# Substitutions in a minibinder against a Zoogloea DUF1845 protein

The target was a DUF1845 domain-containing protein from Zoogloea. Its binding site was a largely helical surface, where arginines lay alongside nonpolar side chains and glycines.

Target sequence: MDQHDGFARPEIRPPDRTLRGTCITRTVDLANPRLIGVWKWNFEEASCRLYAVCVYAPNVLRDAYPLEELQHLKDCVAQQAHKVEKMIDWTRAQLDAAGLNSGEPGRVEPLSADIRTPLASAYVDLFVRADLAIQLLDALWLQGELTDAGHAERTGAMRRAPLSVLGGIQRAHAQCRERIEALYRQRDAGPQ

The starting design was a two-helix minibinder of 63 residues: SYSEEQLQVLRGMLNQLQDLYKEVFGQYEEAMKSDPKRAAYLKSMLGIINNWIMKTKRKIAEG

Predicted starting complex, target first:
Amino acid sequence: MDQHDGFARPEIRPPDRTLRGTCITRTVDLANPRLIGVWKWNFEEASCRLYAVCVYAPNVLRDAYPLEELQHLKDCVAQQAHKVEKMIDWTRAQLDAAGLNSGEPGRVEPLSADIRTPLASAYVDLFVRADLAIQLLDALWLQGELTDAGHAERTGAMRRAPLSVLGGIQRAHAQCRERIEALYRQRDAGPQ
Amino acid sequence: SYSEEQLQVLRGMLNQLQDLYKEVFGQYEEAMKSDPKRAAYLKSMLGIINNWIMKTKRKIAEG
């Protein structure tokens, strides 16, 4: 049995899903099977890591908290949200110019999210808006105004947006974890 | 263990991650021309995405 570093020190980890503190529960409906799959595999862990980055790490690190890393994560979220909103706007304009309706979503799946940070709420919104973008692209494609290749390219970009943000979350979390671990090592290196 | 439905989700996610890697690599190459700070960030993201690809492949192999 391998021991950790042999000295019982807390590690930064995603907090338990039963986290304490203020929490807002949202229910959202998603229709796209690929987005639903990404959510089910990743959302809870991502939300826990966002709490660690946005709430836990600032309280532990205080003045040593890496504000630049948080800004990188915020920029990543904003960039992906912007890409999704541009796609929605473009697709609605194409539908309107052709006199076409947006159709109706097929089967939807209700998903629940416990929101403990503003960035978790933005991440939920990204899923919802990417799902809408895909619905509108499907409508344009089904009505003959978008090629198979154009549809595949555009819907692919929308499906990748939540994965791109997930990568940004992982990076910010790793940076915070490294600094918290370094802080504890410094405290343990005092006079013995 | 994973159901066949769960494996199909993982295979779909693997394809999406591989496509994401290509997209971010293109962004990285463009940033290298004039934005070294962004290029460094994107290089870090490529490492993260690659690690995810490896982990997803392992989950699929575990079945």

All structures and binding outcomes were predictions, with no affinity measurements behind them. Each mutant carried one substitution and was compared with the working design, the best-ranked sequence up to that point.

## G to W at position 12

The predicted takeaway for G to W at position 12 was that binding deteriorated sharply. G12, in the binder's first helix, had only grazed target R34, whereas tryptophan lay against target R34, V38 and R159. Binder M13 gained contact with target L163, but binder Q16 lost its packing against R34 and R159, and binder L17 lost L163. The bulky ring probably displaced its neighbours from the target. Glycine was retained.

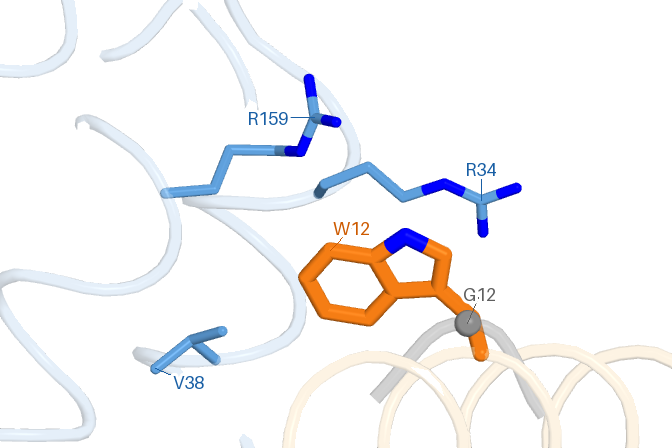
G to W at position 12, with the old side chain in gray, the new one in orange, and target R34, V38 and R159 in blue. Throughout, dashed lines are the polar contacts of just the one model drawn; the text follows the consensus of the predictions, so the two can differ.

## L to K at position 17

Introduced into this binder, L to K at position 17 was a major setback for predicted binding. The first-helix leucine had rested against target L163, and the mutant could not be placed reliably on the target. A charged side chain was presumably costly to bury against this nonpolar partner. Leucine stayed.

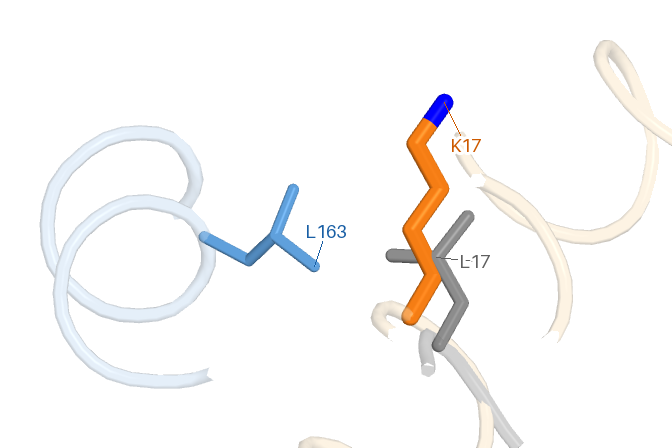
L to K at position 17, overlaid on the working design's pose beside target L163.

## M to S at position 45

By the model's reckoning, the mutant with M to S at position 45 was a far weaker binder than the working design. M45, in the binder's second helix, had covered target G167, G168 and R171; with serine, no dependable binding arrangement emerged. Glycines leave a helix backbone exposed, and a short polar side chain probably could not cover that surface as methionine had. Methionine was kept.

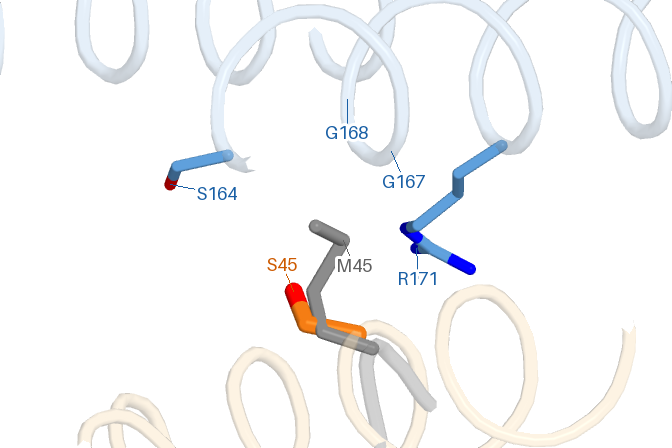
M to S at position 45, overlaid on the working design's pose with target S164, G167, G168 and R171.

## N to E at position 15

The computed outcome of N to E at position 15 was a gain in binding. The first-helix asparagine had no consistent target partner, while glutamate formed a salt bridge with target R34. A longer, acidic side chain suits an arginine neighbour, although that contact alone did not establish the cause of the gain. E15 entered the working design.

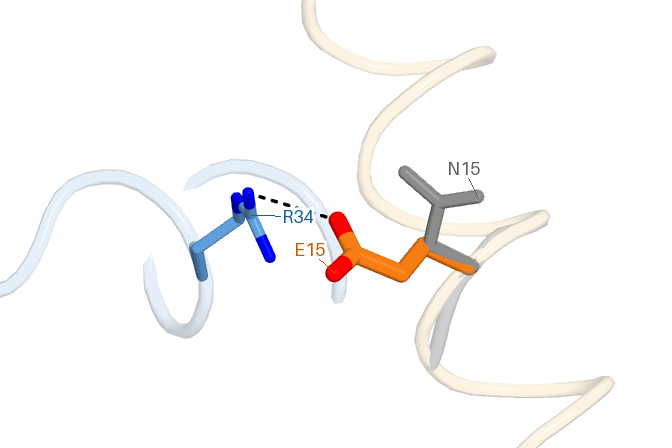
N to E at position 15, with target R34.

## Q to D at position 16

The substitution of Q to D at position 16 enhanced predicted affinity. Glutamine had contacted target R34, R159 and L163 and hydrogen-bonded to R159. Aspartate stayed against R159 and formed salt bridges with both arginines. This charge pairing apparently outweighed losing the L163 contact and another between binder M13 and target W41. D16 was carried forward.

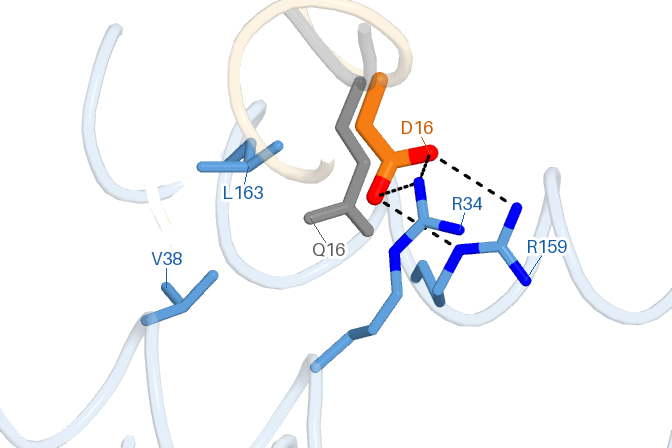
Q to D at position 16, with target R34, V38, R159 and L163.

## K to P at position 59

For K to P at position 59, the takeaway was that modelled binding held steady. Lysine had leaned on target W41; proline made no lasting contact, and binder Q6 met that tryptophan instead. Proline usually disrupts helices, but may have been tolerated so near the chain's end. It was not adopted.

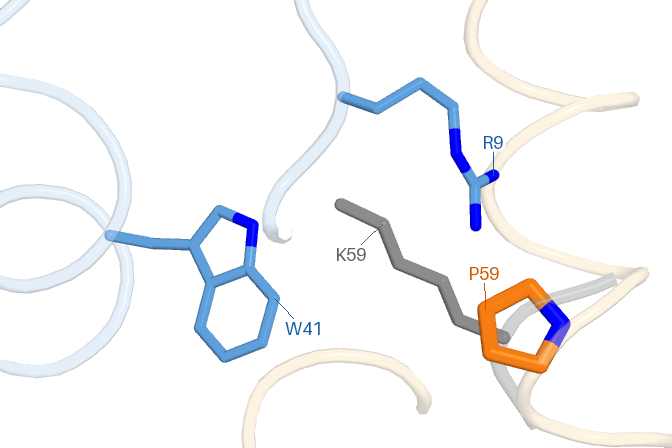
K to P at position 59, with target R9 and W41.

## S to D at position 44

Introduced into the second helix, S to D at position 44 was neutral for predicted binding. Both side chains lay against target R171, and serine's hydrogen bond to it became a salt bridge. Binder M13 regained target W41 and binder W52 hydrogen-bonded to target Q170, while binder V9 and Y41 lost target G37 and H72, respectively. These changes may have cancelled out. Serine remained.

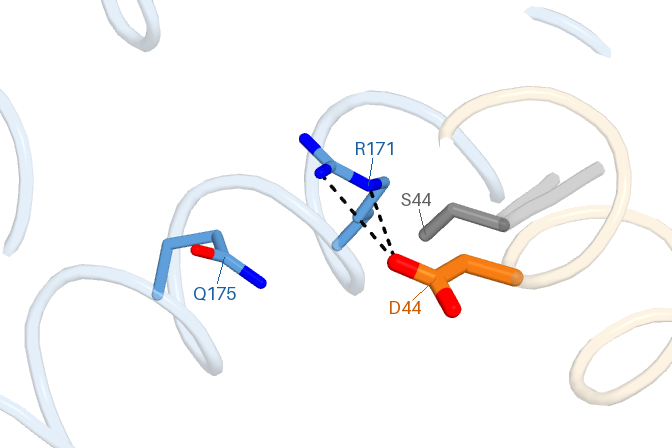
S to D at position 44, with target R171 and Q175.

## W to N at position 52

The model judged the mutant with W to N at position 52 a stronger binder than the working design. The second-helix tryptophan had covered target L166 and G167. Asparagine instead contacted F7 in a target loop and hydrogen-bonded to target Q170. Binder I48 also reached target G167, although binder S44 lost its packing against target R171. The smaller amide may have supplied a polar partner while letting the helix settle differently. N52 was carried forward.

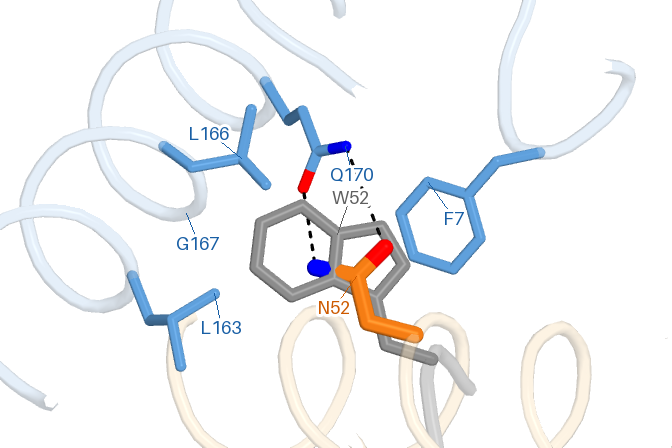
W to N at position 52, with target F7, L163, L166, G167 and Q170.

## Y to W at position 41

The outcome of Y to W at binder position 41 was no real change in computed binding. The larger ring kept tyrosine's contacts with target H72 and R171 and added target C76, while binder S44 again packed against R171. The extra contact seemed to offer little, and tyrosine stayed.

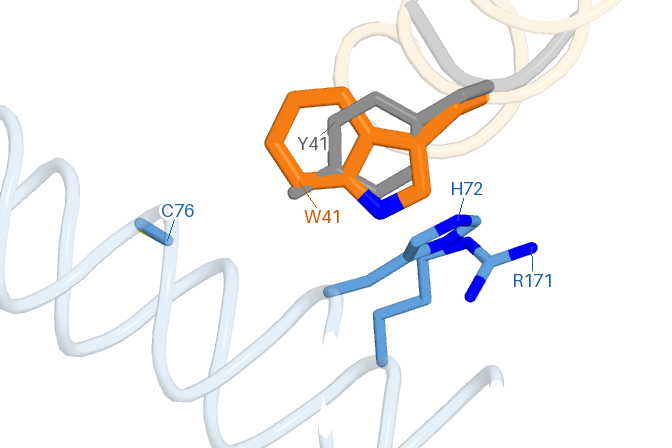
Y to W at binder position 41, with target H72, C76 and R171.

## K to S at position 55

The substitution of K to S at position 55 was neutral with respect to predicted affinity. This second-helix lysine had only brushed target F7 and A8, and serine had no regular partner, so there was probably little to lose. Lysine was retained.

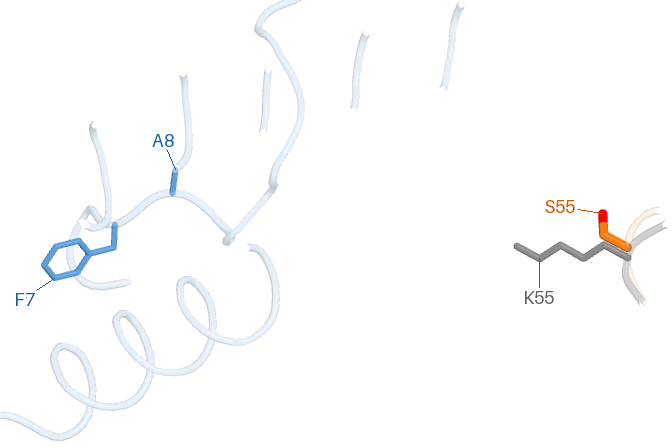
K to S at position 55, with target F7 and A8.

## K to D at position 59

With K to D at position 59, predicted binding held steady. In the current working design, lysine lay against target G6, whereas aspartate only skimmed target W41. Tolerance of both charge reversal and proline suggested that this position contributed little. The working design was unchanged.

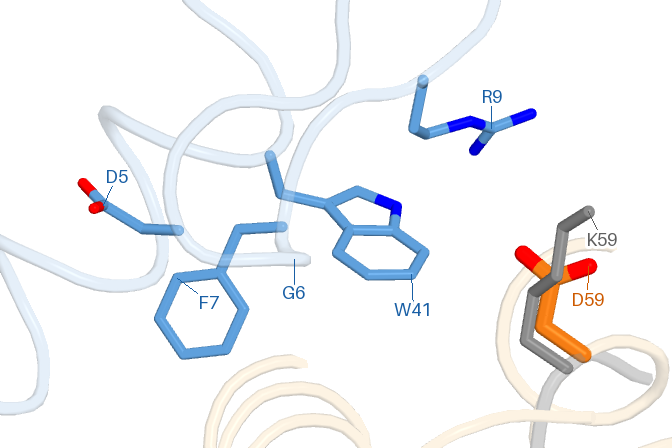
K to D at position 59, with target D5, G6, F7, R9 and W41.

## E to W at position 15

Placed in the working design, E to W at position 15 was a neutral change for modelled binding. The salt bridge with target R34 gave way to a glancing contact. That bridge therefore appeared dispensable, at least with binder D16 also engaging R34, and the contacts did not explain why tryptophan matched glutamate. E15 was kept.

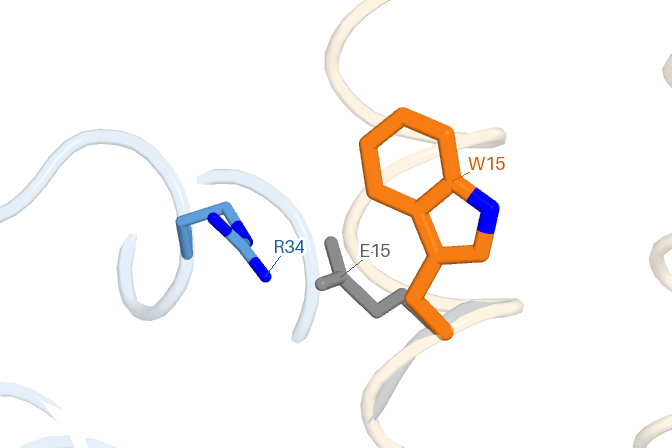
E to W at position 15, with target R34.

## V to L at position 9

By the model's estimate, the mutant with V to L at position 9 bound about as well as the working design. Both nonpolar side chains reached target G37 from the first helix. A backbone hydrogen bond from binder G12 to target R34 disappeared without evident cost. Valine remained.

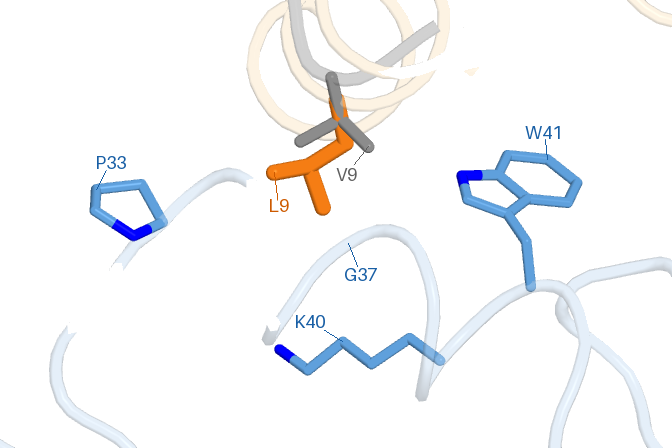
V to L at position 9, with target P33, G37, K40 and W41.

## D to N at position 19

The predicted outcome of D to N at position 19 was essentially unchanged binding. Both first-helix residues made only marginal contact with target R160, which probably made the charge unimportant. Binder K55 came near the similarly charged target R49 with no apparent penalty. Aspartate stayed.

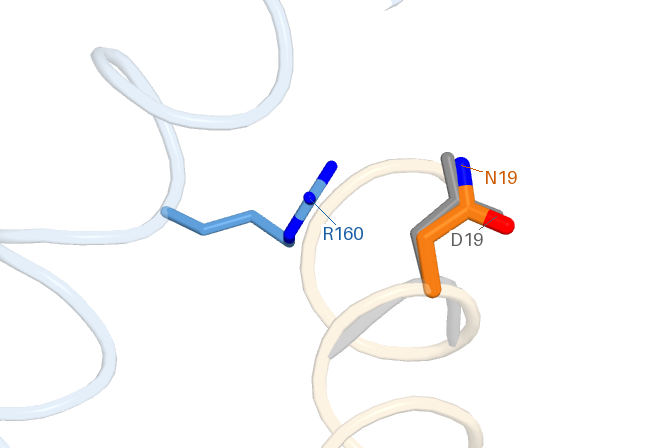
D to N at position 19, with target R160.

## Y to F at position 41

The substitution of Y to F at binder position 41 left expected affinity about the same. Phenylalanine preserved the contacts with target H72 and R171, suggesting that tyrosine's hydroxyl was unnecessary. It was not adopted.

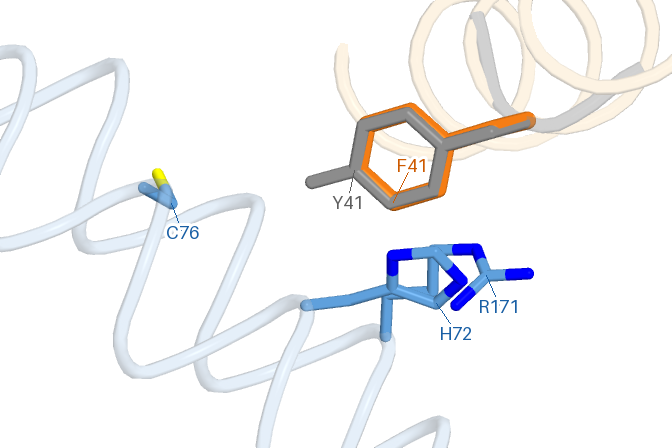
Y to F at binder position 41, with target H72, C76 and R171.

## The final design and the target's preferences

The best design combined N to E at position 15, Q to D at position 16 and W to N at position 52. It ranked far above the start, with a confidently predicted interface.

Final sequence: SYSEEQLQVLRGMLEDLQDLYKEVFGQYEEAMKSDPKRAAYLKSMLGIINNNIMKTKRKIAEG

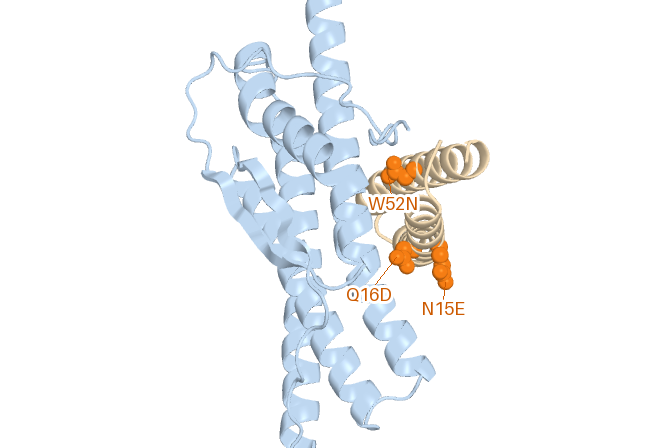
The final complex, with the target in pale blue, the binder in pale orange, and the substituted binder side chains E15, D16 and N52 as orange spheres.

The predictions favored a nonpolar core, with binder L17 against target L163 and the long binder M45 across target G167 and G168. Beside it, they favored an acid at binder position 16, paired with target R34 and R159, and a small amide at position 52, hydrogen-bonded to target Q170. Glutamate outranked asparagine at binder position 15, though tryptophan later served equally well. All three aromatic residues tried suited binder position 41, and positions 9, 19, 44, 55 and 59 tolerated their substitutions.

Other modelled contacts went untested: binder Y2, L10 and M13 around target W41, binder L20 and I48 along the target helix bearing L163 and G167, and salt bridges from binder E23 to target K83 and R160.

The predictions argued against a bulky residue at binder position 12, a positive charge at 17 and a short polar side chain at 45. Overall, they favored an intact nonpolar core flanked by well-placed polar partners, and did not reward extra bulk or salt bridges in every setting.